A tyrosine in a loop, with a glutamate to one side and a pair of phenylalanines to the other, marked the binding site on this target, a small secreted protein from Hypocreales. The sequence shown may be just one domain of it.

Target sequence: MQFSKILFALAATASAAPLAAREPDWIIQGLSRTCDAQDTSCTWNFSINDQQSEPTGCVYEVHAAGGQPASRSNGGPVTCGPYTVTSGWSGQFGEGAGFTTFAVHDYARNEIGYPAFTDSEVAAGNVPDKAFHVEKTN

Starting design, a helical minibinder of 66 residues: LEELEEEFRRIFPVPYEYFLEIAEKKGLSPKERLKEFKESFEKQNFPPEIKEAFKRMYKRFLEALQ

Structure prediction before any mutation:
């Protein structure tokens, strides 16, 4: 029994903290977008959780450009704590299948990820937190 | 290769440009960066219909390159 407790503690240590061979996922939390009635400006609001520190809040505006409304326009770069964030909207897969991809880059850690959300997800509201893969930039 | 890269720019108008800057720093060839970006896209948590549309687009370009 005493040997089993020692093995359990070692197994728990091995199970609880195996070092990943790759970067851990980050999480986009509480994502929302609010646009004005003329769709000339939209504001993104979310948090970035690297699962190692307190989530970092991020709020920024996207403006209508190039004959496109703000809800179909690109945004950034903006600085949100340690992250530089950009976004791009695409309708390349058809009307009603529009989506926004973010680039979330931590220059100090040389890490980047590309979370994405469809127009339908954003319009539905209460967007579930979304984990996304992180890659080294070097 | 140029047509596929232009399609990636239409799908990811700012994120792909950001990825290209990183790929250049890594010394990736055009073929390598397209493959890496496709693999990066496949790891993202997209809705199934967007993933299927991307998969069909990518396969179409690979077949045209034969």
């Amino acid at each position: 029994m005493q040997f089993s407790k020692i093995l359990f503690a070692l197994a728990a240590t091995a199970s609880a903290a195996p070092l990943a061979a790759r970067e851990p996922d980050w999480i986009i939390q509480g994502l929302s977008r609010t646009c004005d009635a003329q769709d000339t400006s939209c504001t993104w609001n979310f948090s970035i959780n690297d699962q190692q520190s307190e989530p970092t809040g991020c709020v920024y505006e996207v403006h209508a450009a190039g004959g496109q409304p703000a809800s179909r326009s690109n945004g950034g770069p903006v600085t949100c704590g340690p992250y530089t964030v950009t976004s791009g909207w695409s309708g390349q897969f058809g009307e009603g299948a529009g989506f926004t991809t973010f680039a979330v880059h931590d220059y100090a850690r040389n890490e980047i990820g590309y979370p994405a959300f469809t127009d339908s997800e954003v319009a539905a509201g209460n967007v579930p937190d979304k984990a996304f893969h992180v890659e080294k930039t070097n | 290769l140029e047509e596929l890269e232009e399609e990636f720019r239409r799908i990811f108008p700012v994120p792909y440009e950001y990825f290209l800057e990183i790929a250049e720093k890594k010394g990736l060839s055009p073929k390598e960066r397209l493959k890496e970006f496709k693999e990066s896209f496949e790891k993202q948590n997209f809705p199934p219909e967007i993933k299927e549309a991307f998969k069909r687009m990518y396969k179409r370009f690979l077949e045209a390159l034969q």

All structures here were modelled, and all binding outcomes were predicted from them rather than measured.

At the start, binder P15 and Q44 rested against that tyrosine, target Y114, and binder S40 hydrogen-bonded to the glutamate, target E135. Binder I11 and I50 covered the phenylalanines, target F93 and F99.

Step 1, I22V/K43R, left predicted binding about the same. In binder helix 2, the shorter valine still reached target T137 but no longer I112, while in helix 3 arginine lay against target H133 as lysine had. The starting design remained the running best.

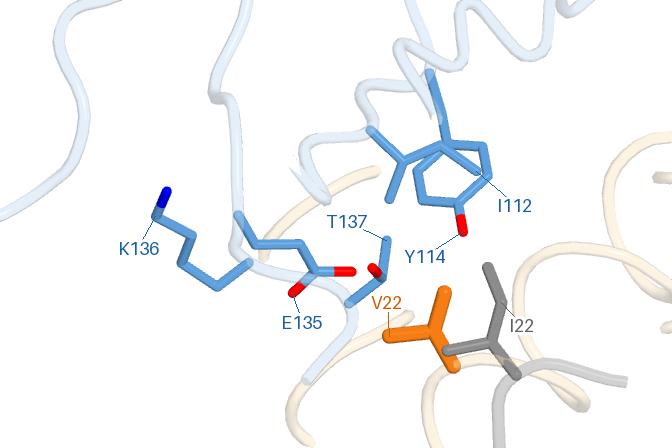
I22V is shown near target I112 and T137, with the old side chain gray, the new one orange and target residues blue. These views use one predicted model apiece and draw its polar contacts as dashes; the text follows the consensus of the predictions, so the two can differ.

Step 2, E7L/Q44F/A53G/F54V, came out about level in the prediction and was not kept. Leucine gave up the hydrogen bond from binder E7 to target Q92, and glycine lost most contact with target F93. Gains may have offset this: binder F44 added target H133 to its contact with Y114, and binder R10 bonded to target Q92.

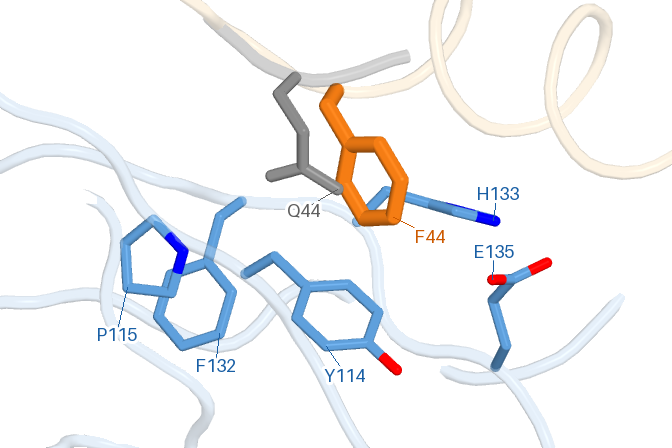
Q44F is shown with target Y114, H133 and E135.

Step 3, I11K/P47K, fell far behind in the prediction. Binder I11 in helix 1 had nestled among target Q92, F93 and F99, and loop residue P47 had leaned on target T118. The variant could not be placed reliably, so its contacts were unknown, though a charge beside the aromatic pair was plausibly costly.

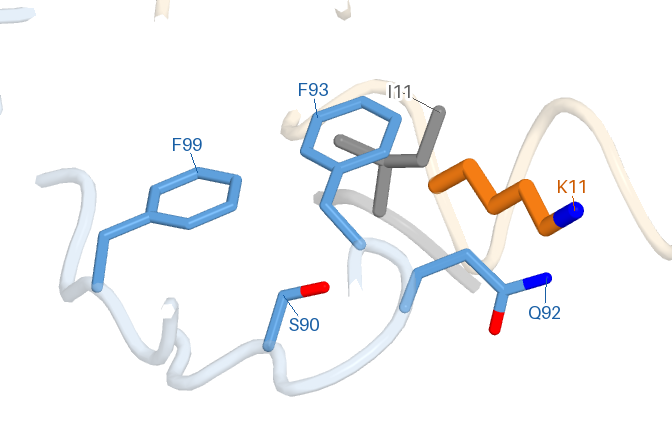
I11K is overlaid on the earlier design's pose, beside target Q92, F93 and F99.

Step 4, F19R/E49P, was predicted to stabilize the complex and became the running best. Binder F19 in helix 2 had only grazed target Y114, whereas arginine lay against the ring and formed a salt bridge with target E135. Its long chain and charged tip seemed suited to an aromatic residue beside an acid. Proline at the start of helix 4 merely brushed target F93, but its share of the gain could not be separated.

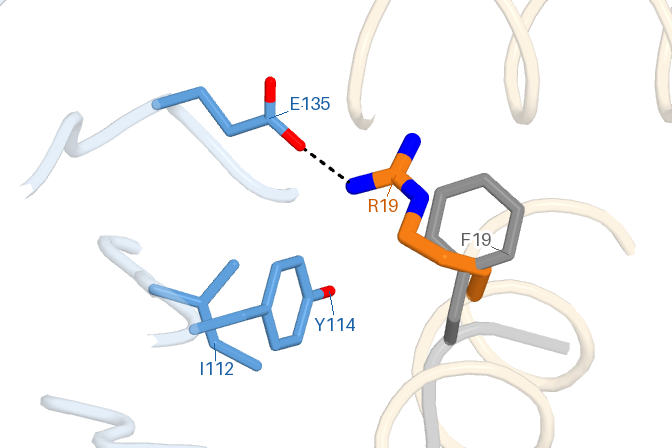
F19R is shown with target I112, Y114 and E135.

With Y18F/S40D in step 5, predicted affinity was lower. Removing the hydroxyl from binder Y18 cost its hydrogen bond to target T86, although the ring still met target A103 and I112. In helix 3, aspartate replaced serine's hydrogen bond to target E135 with a close approach of two negative charges, a likely source of repulsion.

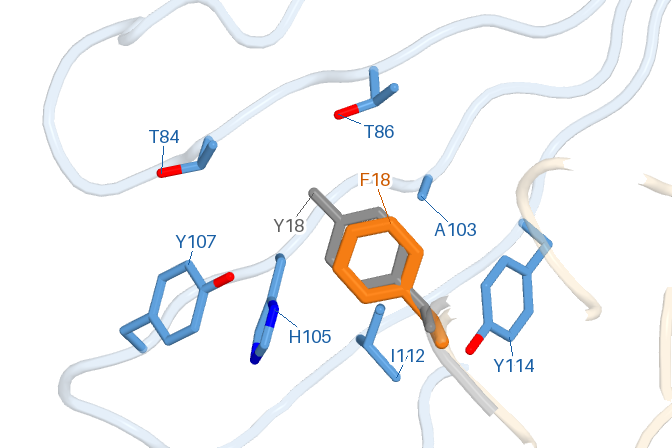
Y18F is shown with target T86, A103, H105 and I112.

Step 6, V14G/Y18L/R19L/I22V, made predicted binding much weaker. These helix 2 substitutions removed valine's contact with the target strand from T86 to G88, tyrosine's bond to target T86 and the salt bridge to target E135. The binder shifted, bringing its L19 onto target F93, which suggested that the old side chains had together held the helix in place.

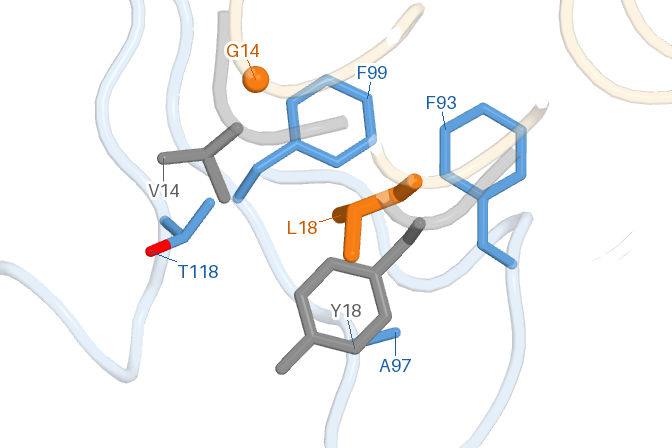
Y18L and V14G are shown near target F93, F99 and T118, with the old binder overlaid on the new pose.

Step 7, P15V/P47K, came out behind in the prediction. Valine preserved the contacts of binder P15 with target T101 and Y114. Lysine, however, found no lasting partner where binder P47 had sat against target A116 and T118, making the loop substitution the likelier cause.

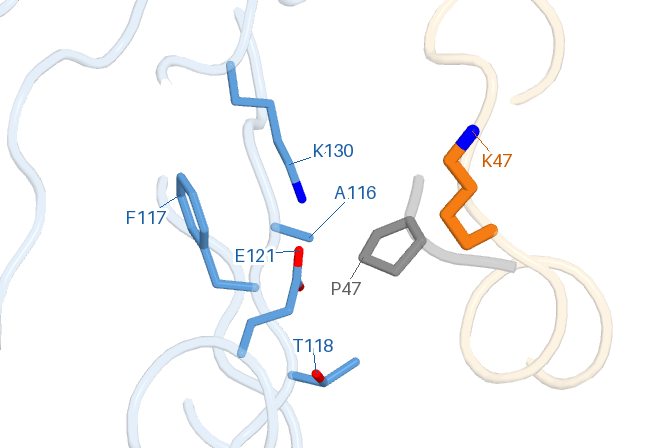
P47K is shown with target A116, T118 and E121.

Step 8, Y18A/F41L, raised predicted affinity and was carried forward. Alanine gave up tyrosine's contacts with target T86, A103, H105 and I112 and met target Y114, from which binder residue 41 withdrew. Meanwhile, binder V14 gained target F102 and A103, and binder E21 hydrogen-bonded to target Y107. Removing a bulky ring may have let helix 2 settle better, even though that ring had made good contacts of its own.

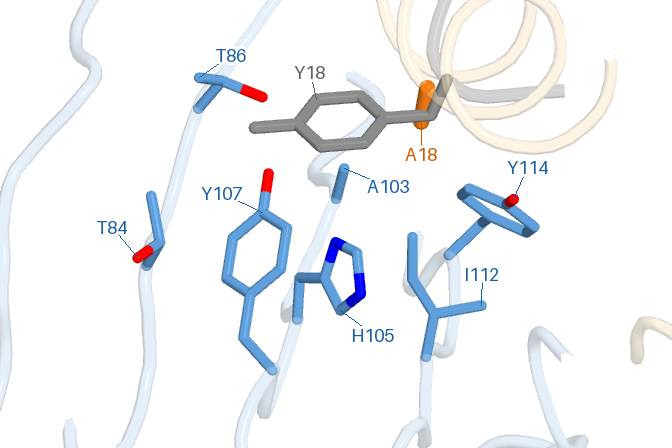
Y18A is shown with target T86, A103, Y107 and Y114.

Step 9, I11L/S40T/K43R/F46Y, was predicted to destabilize the complex. Binder L11 gained a backbone hydrogen bond to target S90, R43 a salt bridge with target E135, and Y46 a bond to the backbone of target Y114. Losses elsewhere may have outweighed these: binder V14 left target G88, E21 stopped resting against target Y107, and Q44 lost a bond to the backbone of target H133.

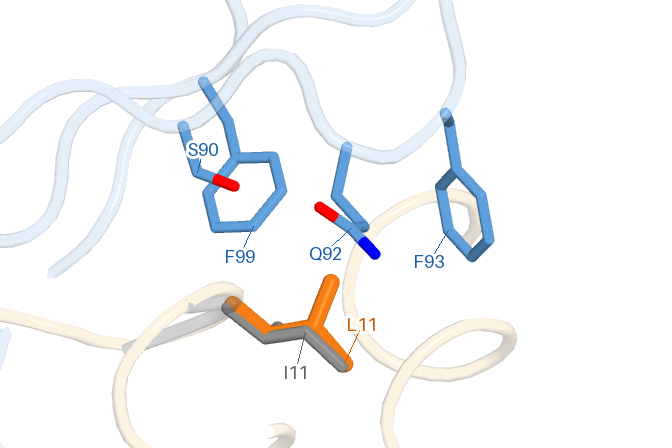
I11L is shown with target S90, Q92, F93 and F99.

After F12W/P13V/K25R/S40N in step 10, the design was far less likely to bind, by the model. Tryptophan reached target F99, while binder positions 13 and 25 stayed at the fringe. Asparagine touched target Y114 but lacked serine's hydrogen bond to target E135. That was the clearest loss, though the contacts did not fully explain so large a drop.

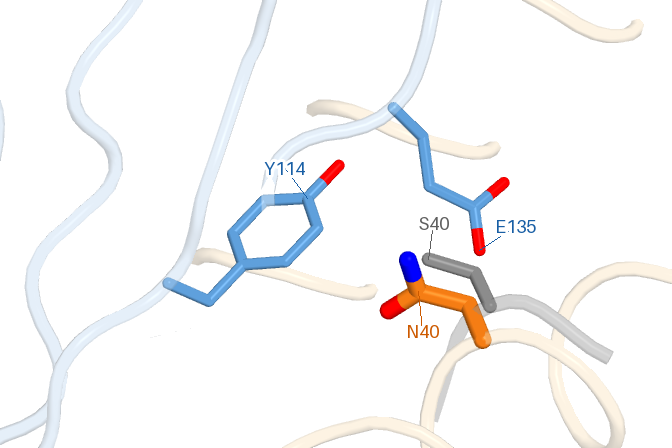
S40N is shown with target Y114 and E135.

Step 11, R10E/A18L, lowered predicted affinity sharply. Binder position 10 only skimmed target S90 and Q92 with either charge. Leucine met target I112 instead of Y114, and the contacts that binder V14 and E21 had gained in step 8 vanished. This fitted the idea that a small residue at position 18 let its neighbours reach the target.

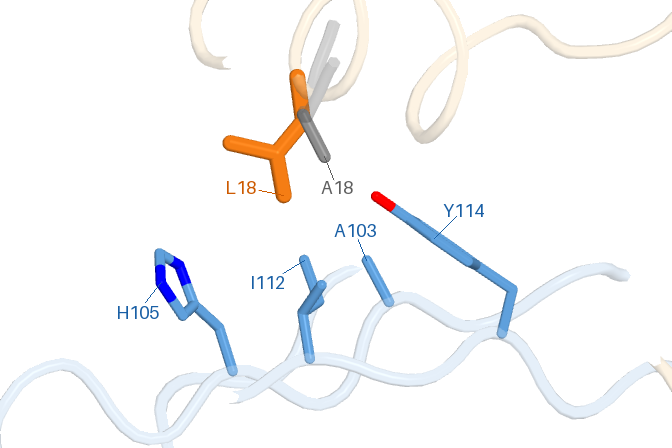
A18L is shown with target A103, I112 and Y114.

For I11N/V14T in step 12, predicted binding was weaker. Asparagine stayed against target Q92, and threonine added hydrogen bonds to the backbone of target G88 and T101, but binder A18 lost target Y114. Polar groups must shed water to enter an interface, and the new bonds may not have repaid that cost.

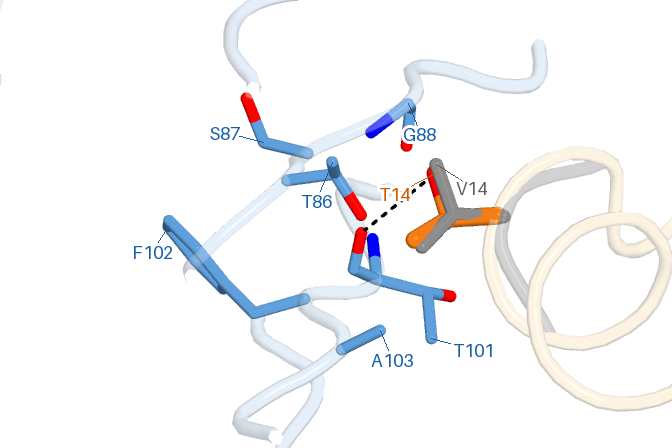
V14T is shown with target G88, T101, F102 and A103.

Step 13, P15L/K25G/I50M/A64E, came out ahead in the prediction and became the running best. In helix 4, methionine spanned target F93 and F99, where isoleucine had reached only F99, and its flexible nonpolar chain plausibly suited the two rings. Leucine kept target Y114 but released T101, which binder V14 picked up while leaving target T86, S87 and F102. Binder F46 also gained target Y114, and I11 made a backbone hydrogen bond to target Q92. Binder G25 and E64 had no lasting contacts, but no substitution could be credited alone.

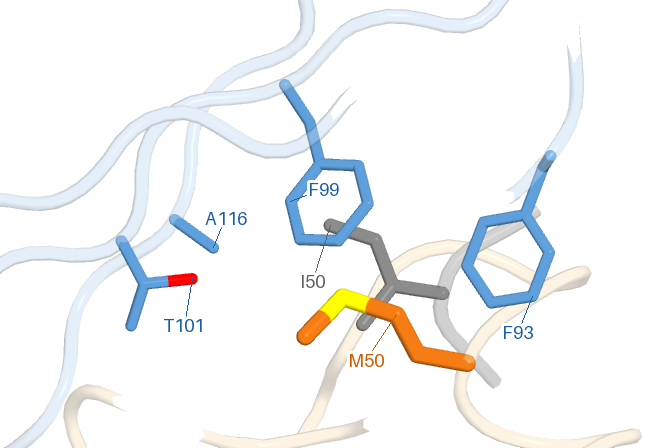
I50M is shown with target F93, F99, T101 and A116.

Step 14, R19K/E21P/K26G/F46N, was predicted to destabilize the complex severely. Binder R19 had paired with target E135, E21 with target Y107, and F46 with target Y114 and A116. No dependable arrangement emerged to show what replaced these contacts. Lysine kept the positive charge, but proline and glycine may have disrupted helix 2 itself.

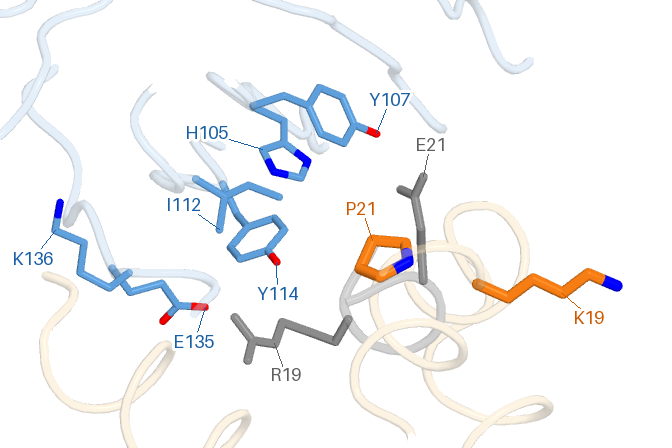
R19K and E21P are overlaid on the earlier design's pose, near target Y107, Y114 and E135.

With S40N/K43N in step 15, predicted affinity was much lower. The asparagines retained both the hydrogen bond to target E135 and the contact with target H133, while binder M50 traded target F93 for A116. These modest changes explained little, although losing a positive charge near target E135 might have contributed.

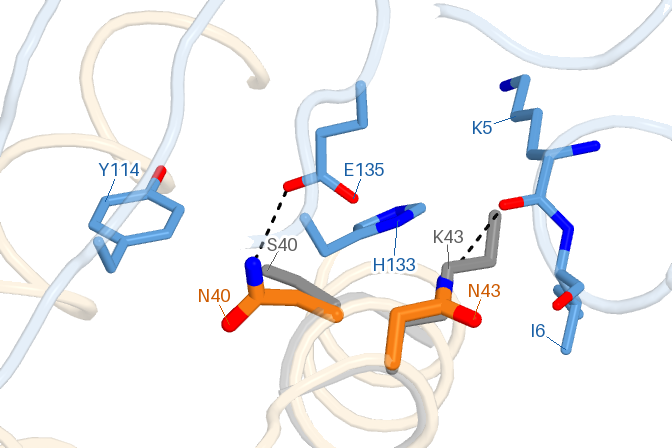
K43N and S40N are shown with target Y114, H133 and E135.

Step 16, E21V/P47G, left the design far less likely to bind, by the model. Valine could not reproduce the side-chain hydrogen bond from binder E21 to target Y107, and glycine lacked the rigid ring that had rested on target T118. Either loss could have mattered, but the variant's placement was too uncertain to tell.

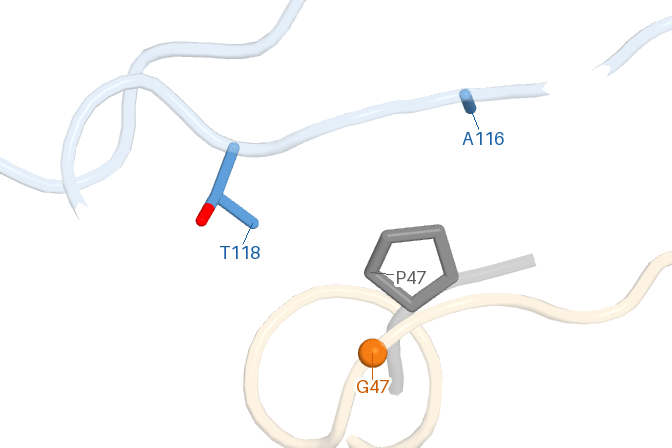
P47G is shown with target A116 and T118.

The best design overall was the one from step 13, which carried F19R/E49P, Y18A/F41L and P15L/K25G/I50M/A64E. Its predicted binding was far stronger than that of the starting design, and its interface was modelled with confidence.

Final sequence: LEELEEEFRRIFPVLYEARLEIAEGKGLSPKERLKEFKESLEKQNFPPPMKEAFKRMYKRFLEELQ

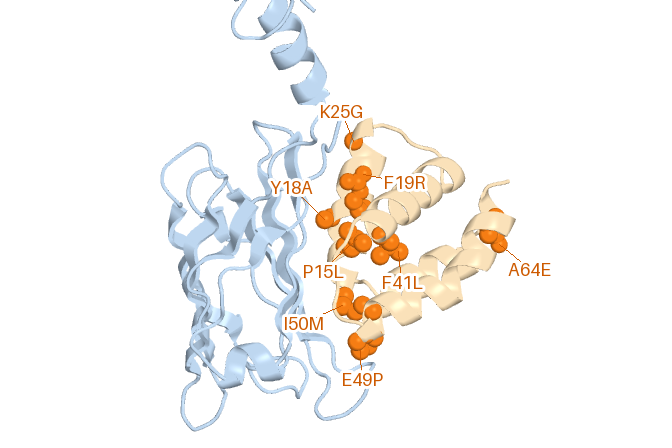
The whole final complex is shown with the target pale blue, the binder pale orange and side chains that differ from the start as orange spheres.

The predictions favored a binder that surrounded target Y114 and offered partners to target E135. Binder L15, A18 and F46 supplied nonpolar contact with the tyrosine, a small serine at position 40 bonded to the glutamate, and arginine at 19 served both. Along helix 2, they favored a compact nonpolar valine at 14, little bulk at 18, and glutamate at 21 to bond with target Y107. On the other flank, they favored isoleucine at 11 against target Q92, proline at 47 against target T118, and a flexible methionine at 50 across target F93 and F99.

The predictions disfavored designs with an acid facing target E135, polar side chains at binder positions 11 or 14, leucine at 18, or replacements for binder R19, E21, S40 or P47. Because substitutions always came in groups, each preference remained an inference. Extra hydrogen bonds did not ensure higher predicted affinity, and a substitution was best judged together with what its neighbours gained or lost.